# Residue replacements in a nanobody designed against an archaeal DsrE family protein

The target is an archaeal DsrE family protein, or possibly one domain of it. Its site spans helices, strands and loops, with nonpolar side chains lying among charged and polar ones. The binder is a 114-residue nanobody.

Target sequence: MTSKVLVIIASGNPDKALAGMMYARNAIVHEWMEDVQVVFFGPSEELLSSNEQVAKSAAALADVTEPLACKYISDQQETSEDISGLGIGVKYVGTVVSNFIKEGYVPMVW

Starting nanobody sequence: QVQLVESGGGLVQVGGSLRLSCVVSGSVSSLNFIGWYRQAPGKRREMVADIWLGDIIDYAGSVKGRFTISRDNAKKTSYLQMNNVKPEDTGVYYCRLKYRRLYWGQGTQVTVSS

Backbone model:
Amino acid sequence: MTSKVLVIIASGNPDKALAGMMYARNAIVHEWMEDVQVVFFGPSEELLSSNEQVAKSAAALADVTEPLACKYISDQQETSEDISGLGIGVKYVGTVVSNFIKEGYVPMVW
Amino acid sequence: QVQLVESGGGLVQVGGSLRLSCVVSGSVSSLNFIGWYRQAPGKRREMVADIWLGDIIDYAGSVKGRFTISRDNAKKTSYLQMNNVKPEDTGVYYCRLKYRRLYWGQGTQVTVSS
């Protein structure tokens, strides 16, 4: 049985994005899971540059891991520099998500 | 306690080669998410090369074809082979490991001179 999770934060709703980041950070800090990986993939990427509370929470998450954000979306929104400035890796994440799932990570979507 | 120690930095001529090493100590069983970052004076720290999920490798566009990242799980060591170095490669090179948490080394200076 695996205890590796992939936290996908997709929602453009700030409350959902904050909840996903809070779970991920706590799971890492308190070692609830063998491994926790975090990906911003969807409308949530705009929140990283446009919502102060989301940006602060993402920066705090970046202190304990390196979250990823989708480069394709962040380039279209012209937010890649803002997102990178928070300590978030900007990559093409479609294959990244697939590779995590193939390696036994359980996807959780917020 | 996990610690990362970089070595192999120094002075290298334009067009030359240098090999950096990062030795990981502590309770770490695998280097599945290990990478190299660099910081030039006045700039942000940037990714140079990383390994993730044990065997998927990504490079910054500026170093692709010139640098090669590798790792040796038995020695708990990652290597960055730097070939055909350019003045733009000057900076402090940091090893980074994701193993339950994020760990950084203290860095090793690389200076490219003509």

Numbering runs sequentially along each chain, without an antibody scheme. In the starting design, binder CDR1 and CDR2 rest against target Val96, Asn99, Phe100 and Glu103, and binder Asp50 and Asp58 pair with target Lys91. CDR3 meets target Glu34, Gln37 and Val64 to Glu66.

All structures are computed, and each effect comes from comparing predicted interfaces, with nothing measured. Every design is made from and compared with the parent sequence, meaning the best so far. Replacements are always in the binder.

## 1. Arg100→Glu

The prediction flags Arg100→Glu for a large loss of affinity. The CDR3 arginine lies against target Glu34 and hydrogen-bonds to its backbone, whereas the variant cannot be placed reliably. A carboxylate beside target Glu34 and Asp35 is plausibly repelled. The starting design remains the parent sequence.

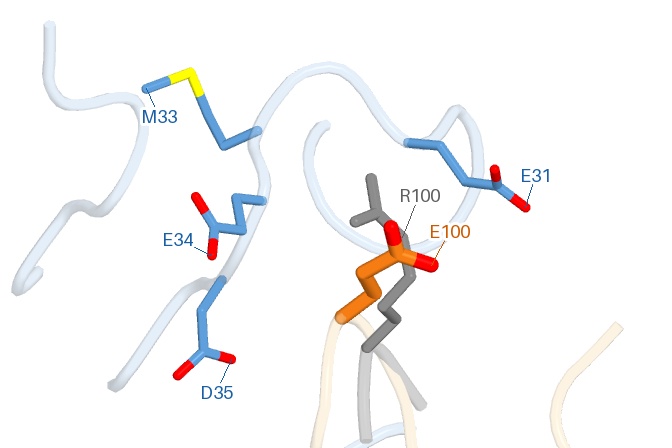
Arg100→Glu near target Glu34 and Asp35, with the old side chain gray, the new one orange and target residues blue. Dashes in these pictures mark polar contacts in a single prediction; a bond that most other predictions lack is treated as absent in the text.

## 2. Trp52→Ser, Leu53→Tyr, Ile56→Leu and Arg100→Leu

According to the model, these replacements greatly weaken the interface, and they are dropped. The three original CDR2 residues all touch target Asn99, with Trp52 also reaching Val96 and Leu53 reaching Phe100 and Glu103. No dependable binding geometry emerges. Losing the broad indole may matter, but the four effects cannot be separated.

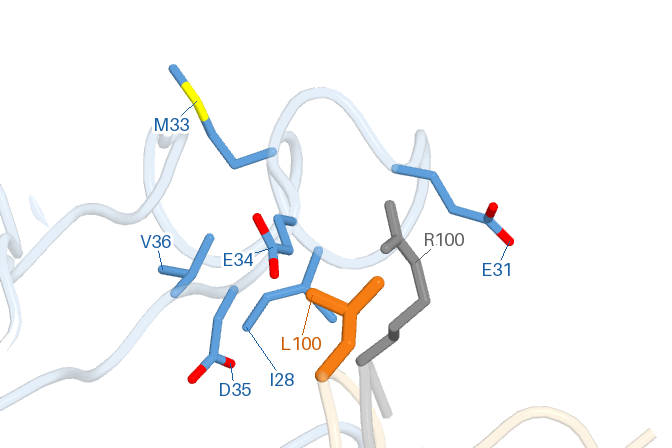
Arg100→Leu beside target Ile28, Glu34 and Asp35.

## 3. Phe33→Glu, Asp50→Ser, Arg100→Lys and Arg101→Tyr

There is reason to expect much weaker binding from this set, which is not kept. It puts a charge where CDR1 Phe33 contacts target Gln37 and Phe100, removes the salt bridge from Asp50 to target Lys91, and alters two CDR3 arginines. The variant has no trustworthy placement, leaving the cause open.

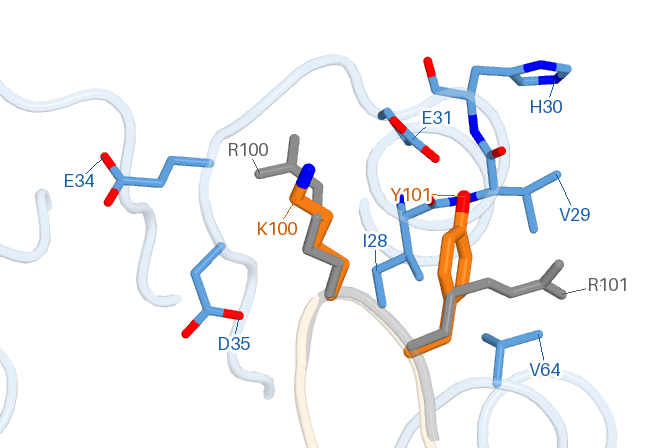
Arg100→Lys and Arg101→Tyr, overlaid on the parent's pose, near target Ile28, Glu34 and Val64.

## 4. Phe33→Asn, Leu53→Val, Arg100→Gly and Arg101→Leu

Compared with the parent sequence, this variant is predicted to bind better. The nanobody shifts on the site. Val53 keeps the leucine's contacts, adds target Val96 and forms a backbone hydrogen bond to target Asn99. Gly100 bonds through its backbone to target Asp35, replacing the arginine's hold on Glu34. Asn33 and Leu101 only graze the target.

Elsewhere, binder Ile56 gains target Thr95 and Val96, and binder Tyr99 bonds to target Glu34, while binder Tyr37 loses its bond to target Glu66. Smaller side chains may allow a better seating, although no single replacement can be credited. All four enter the parent sequence.

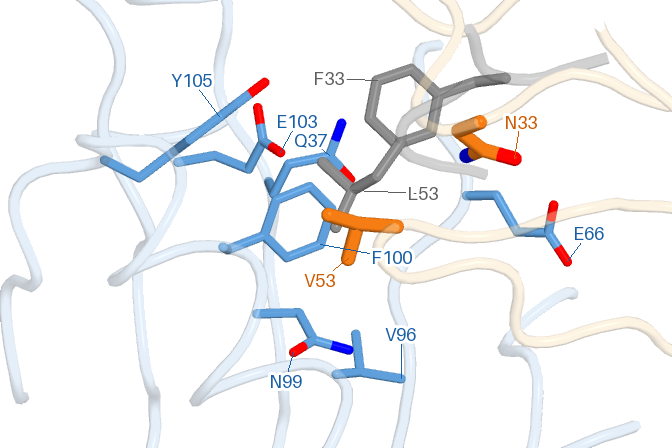
Leu53→Val and Phe33→Asn with target Gln37, Val96, Asn99, Phe100 and Glu103.

## 5. Asp50→Tyr

With Asp50→Tyr, predicted binding stays about level. The CDR2 aspartate pairs with target Lys91 but also sits near the like charge of target Glu66. Tyrosine makes no persistent contact, so the lost attraction and the relieved repulsion may cancel. Asp50 is retained.

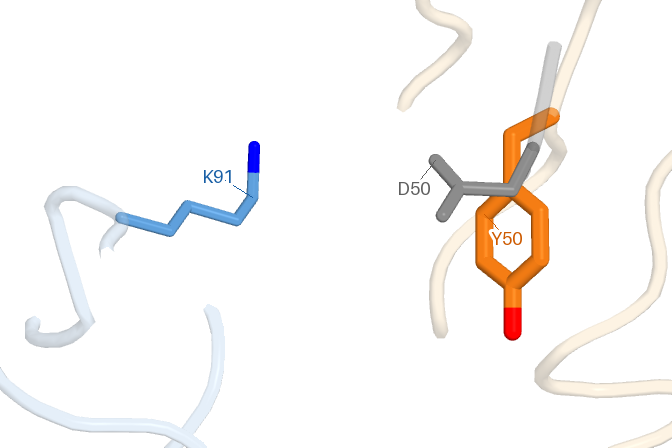
Asp50→Tyr beside target Lys91.

## 6. Asn32→Leu and Val53→Thr

In computed binding, this pair roughly matches the parent sequence and is not adopted. In CDR1, Leu32 rests on target Phe100, Glu103 and Tyr105, which asparagine hardly reaches. The more polar Thr53 keeps the backbone bond to target Asn99 but gives up target Val96 and Glu103. These changes may offset each other.

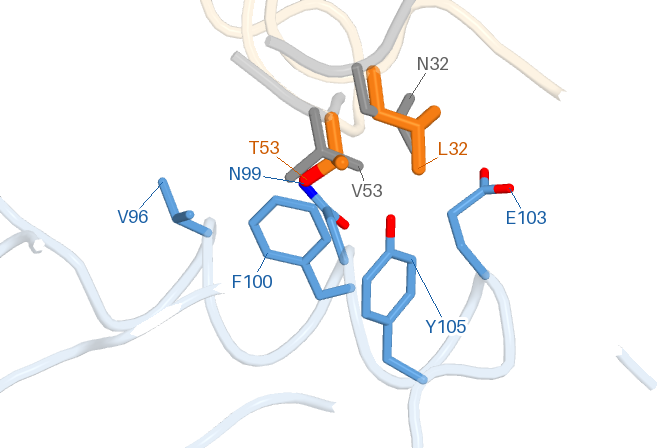
Val53→Thr and Asn32→Leu with target Val96, Asn99, Phe100, Glu103 and Tyr105.

## 7. Gly100→Val and Leu101→Ser

The prediction flags this CDR3 pair for a steep drop in affinity, and it is discarded. No reliable complex is obtained. Leu101 only brushes target Ile28 and Glu31, whereas Gly100 makes a backbone bond to target Asp35. A branched valine might crowd that bond, though the serine could also contribute.

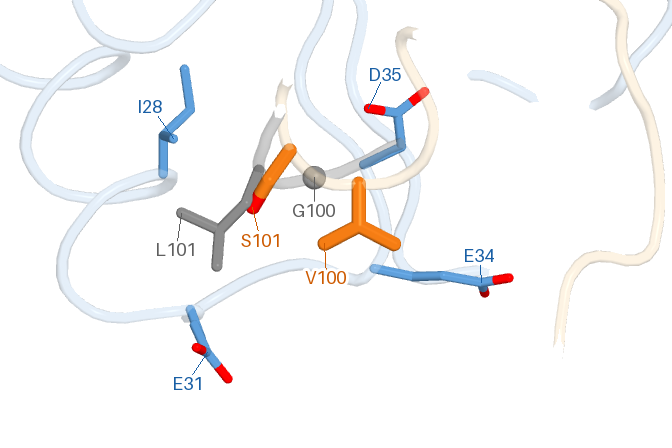
Gly100→Val and Leu101→Ser near target Ile28, Glu31, Glu34 and Asp35.

## 8. Tyr99→Glu

The model indicates that Tyr99→Glu weakens the interface. The CDR3 tyrosine lies across target Glu34 and Asp35 and hydrogen-bonds to Glu34. Glutamate holds no lasting contact, probably because it lacks the ring and brings negative charge to an acidic patch. Binder Tyr37 regains its bond to target Glu66, but Tyr99 stays.

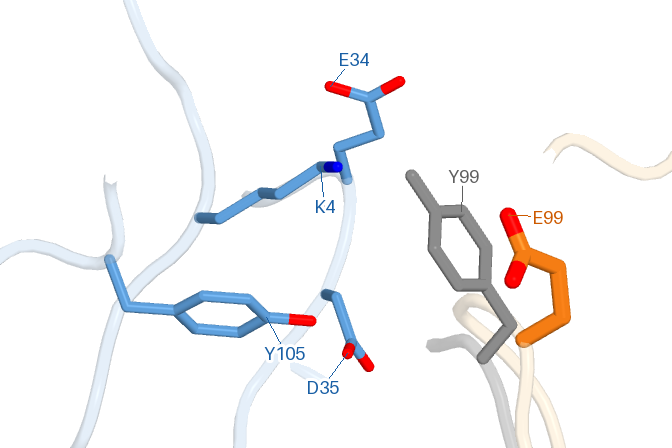
Tyr99→Glu with target Lys4, Glu34, Asp35 and Tyr105.

## 9. Val53→Leu, Asp58→Glu, Arg96→Tyr and Leu101→Ile

Binding is expected to be far weaker with these replacements, and none is carried forward. Arg96→Tyr removes a CDR3 salt bridge to target Glu66, Asp58→Glu lengthens a partner of target Lys91, and Val53→Leu adds bulk near target Asn99. With the variant's position uncertain, none can be singled out.

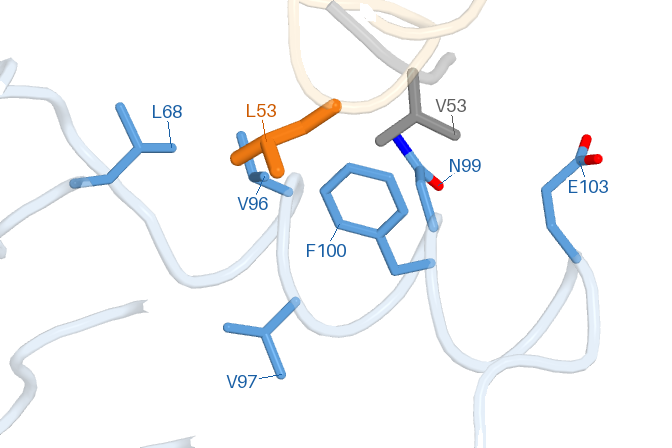
Val53→Leu, overlaid on the parent's pose, near target Val96, Asn99, Phe100 and Glu103.

## 10. Lys98→Asn

Set against the parent sequence, Lys98→Asn is predicted to bind better. The CDR3 lysine forms a salt bridge with target Asp35, bonds to the target Val36 backbone and touches target Thr65. Asparagine instead hydrogen-bonds to target Gln37, Thr65 and the Glu66 backbone, while binder Asn33 settles onto target Phe100. A short amide, both donor and acceptor, appears to suit these polar groups better than a long cation. Asn98 joins the parent sequence.

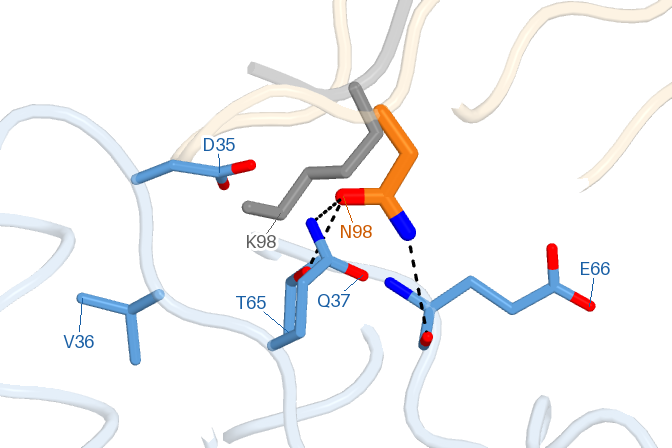
Lys98→Asn among target Asp35, Val36, Gln37, Thr65 and Glu66.

## 11. Trp52→Leu

Predicted binding goes down with Trp52→Leu. The CDR2 indole spans target Leu68, Lys91 and Phe100, whereas leucine reaches only Lys91. Binder Asn33 also loses target Phe100. Nonpolar character alone seems insufficient without the breadth of the ring, and Trp52 is kept.

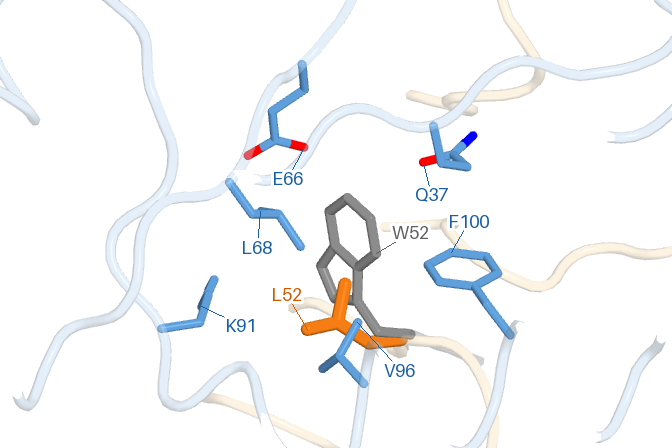
Trp52→Leu with target Leu68, Lys91 and Phe100.

## 12. Ser29→Ala, Asn33→Leu, Asp50→Pro and Leu101→Tyr

This set roughly equals the parent sequence in modelled binding and is not adopted. Ala29 loses hydrogen bonds to target Lys4 and Glu34, Leu33 loses one to target Gln37, and Pro50 forfeits the salt bridge to target Lys91. In return, Tyr101 adds target Val64 to the existing Ile28 contact, and binder Tyr37 bonds to target Glu66. The lost polar contacts may be dispensable, or these gains may compensate.

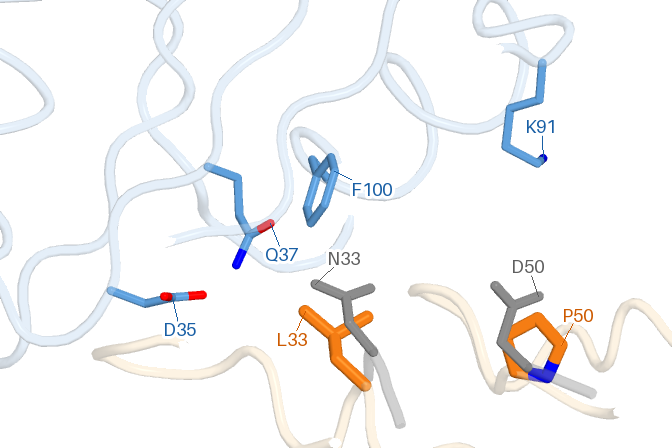
Asn33→Leu and Asp50→Pro with target Asp35, Gln37, Lys91 and Phe100.

## 13. Val53→Lys and Asn98→Met

The prediction flags these replacements for a major loss of affinity, and both are dropped. The model finds no convincing placement. Methionine cannot reproduce the amide's bonds to target Gln37, Thr65 and Glu66, and lysine brings length and charge to the valine's seat by target Val96 and Phe100. Either could be responsible.

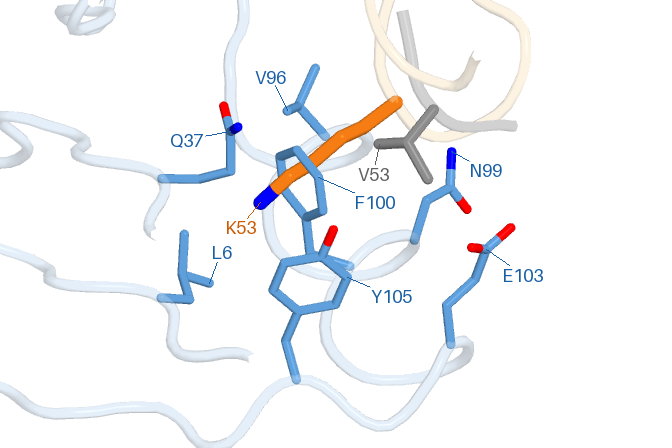
Val53→Lys, overlaid on the parent's pose, near target Val96, Asn99, Phe100 and Glu103.

## 14. Ile56→Leu and Gly100→Ala

In the model, this pair strengthens the interface. Leu56 covers target Thr95 as well as Val96, and Ala100 preserves the backbone bond to target Asp35, perhaps while stiffening CDR3. Binder Tyr37 and Asn98 gain contacts with target Glu66. Binder Ser29, Asn33 and Val53 lose contacts with target Lys4, Gln37 and Val96, respectively. The two effects are not separated here, and both replacements enter the parent sequence.

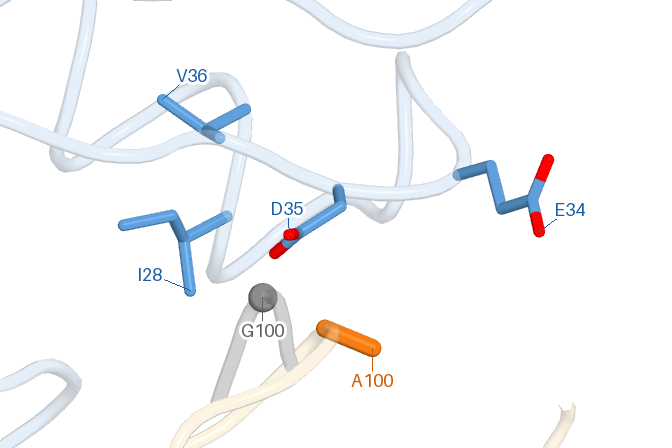
Gly100→Ala beside target Ile28, Glu34, Asp35 and Val36.

## 15. Leu56→Val

There is reason to expect that Leu56→Val makes binding neither stronger nor weaker. The shorter side chain loses target Thr95 but keeps Val96, which binder Trp52 now also touches. The Thr95 contact therefore seems to add little by itself. Leu56 remains.

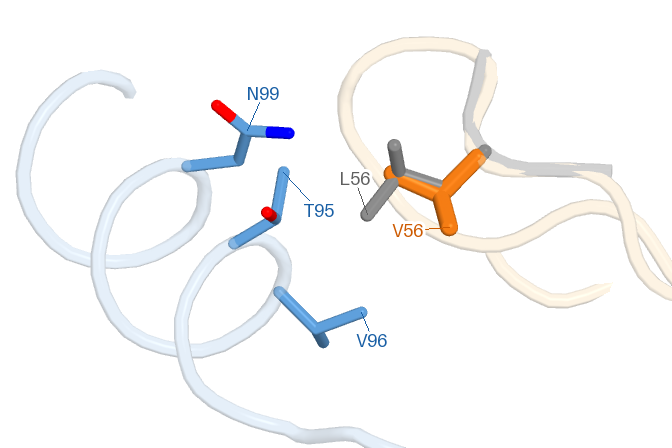
Leu56→Val near target Thr95, Val96 and Asn99.

## 16. Asn32→Arg, Trp52→Glu, Tyr99→Phe and Ala100→Arg

Relative to the parent sequence, this variant is predicted to bind much worse, and it is discarded. Arg32 and Glu52 form new salt bridges with target Glu103 and Lys91, respectively, and Arg100 keeps the backbone bond to target Asp35. However, the indole's cover of target Leu68 and Phe100 disappears, and Phe99 loses the tyrosine's hydrogen bond to target Glu34. The new ion pairs apparently cannot repay these losses.

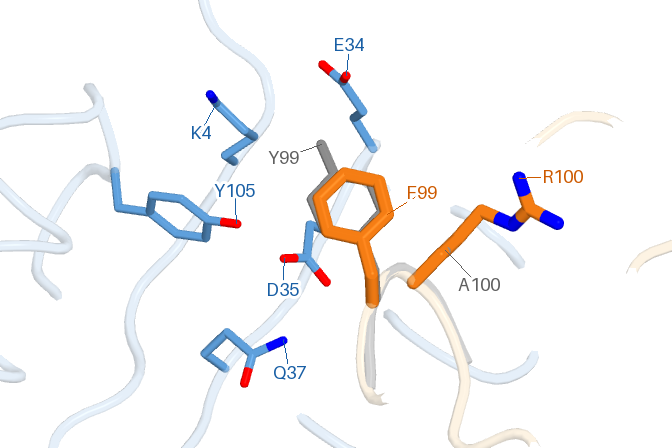
Tyr99→Phe and Ala100→Arg with target Lys4, Glu34, Asp35 and Gln37.

## 17. Asn33→Phe, Leu56→Ile, Tyr99→Arg and Ala100→Arg

Computed binding falls sharply with these replacements, which are not kept. Three restore starting residues, and the fourth removes the tyrosine from target Glu34 and Asp35. The complex cannot be modelled with confidence, so the cause is unresolved. Adding positive charge for this acidic patch does not appear to be enough.

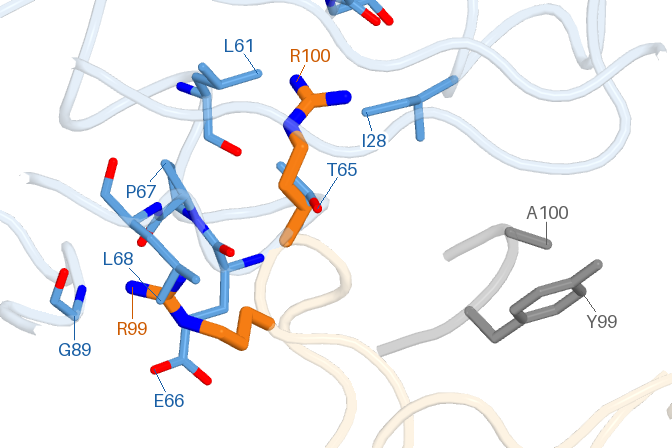
Tyr99→Arg and Ala100→Arg, overlaid on the parent's pose, with target Arg25, Ile28, Thr65 and Glu66.

## 18. Trp52→Lys and Asn98→Leu

This pair falls far short of the parent sequence in predicted binding and is dropped. No credible arrangement on the target is found. Lysine replaces the indole with a like charge beside target Lys91, and leucine cannot make the amide's bonds to target Gln37, Thr65 and Glu66. Both changes plausibly contribute.

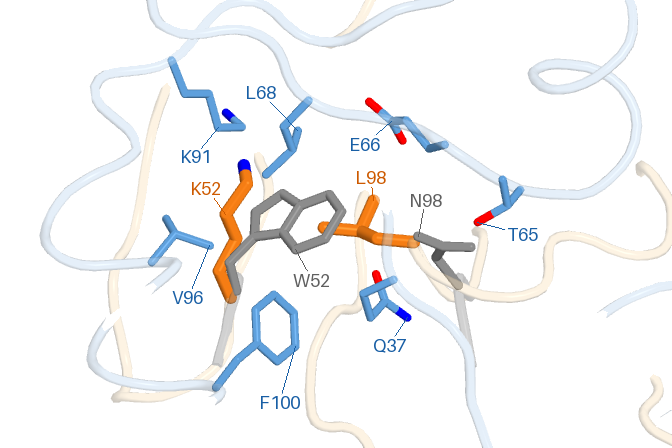
Trp52→Lys and Asn98→Leu, overlaid on the parent's pose, among target Gln37, Glu66, Leu68, Lys91 and Phe100.

## The resulting design and what the target favors

The best overall is design 14, which carries Phe33→Asn, Leu53→Val, Ile56→Leu, Lys98→Asn, Arg100→Ala and Arg101→Leu relative to the start. It is predicted to bind far better than the starting nanobody, with moderate confidence in the modelled interface.

Final nanobody sequence: QVQLVESGGGLVQVGGSLRLSCVVSGSVSSLNNIGWYRQAPGKRREMVADIWVGDLIDYAGSVKGRFTISRDNAKKTSYLQMNNVKPEDTGVYYCRLNYALLYWGQGTQVTVSS

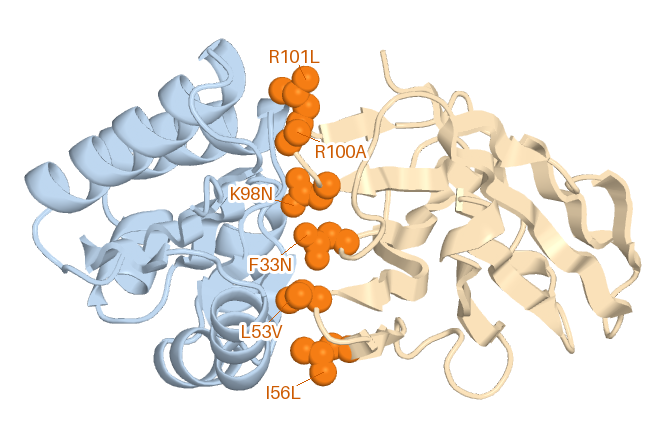
The whole final complex, with the target pale blue, the binder pale orange and side chains that differ from the start as orange spheres.

The predictions favor a broad aromatic at binder position 52, spanning target Leu68, Lys91 and Phe100. They also favor a short amide at binder 98 for target Gln37, Thr65 and Glu66, and tyrosine at binder 99 over target Glu34 and Asp35. Each preference is supported by a single replacement.

Evidence from combined replacements points to a compact side chain at binder 53 against target Asn99 and Phe100, and to glycine or alanine at binder 100, whose backbone bonds to target Asp35. At binder 56, either leucine or valine serves to cover target Val96. Binder Asp58 and Arg96 keep their salt bridges to target Lys91 and Glu66, and binder Leu102 its backbone bond to target Val64, though none is tested alone. Binder positions 29, 32, 33 and 50 appear more tolerant.

The predictions disfavor acidic residues at binder 99 or 100, a smaller side chain at 52 and, less certainly, a nonpolar one at 98. On this site they tend to reward close fit and well-placed hydrogen bonds over additional salt bridges.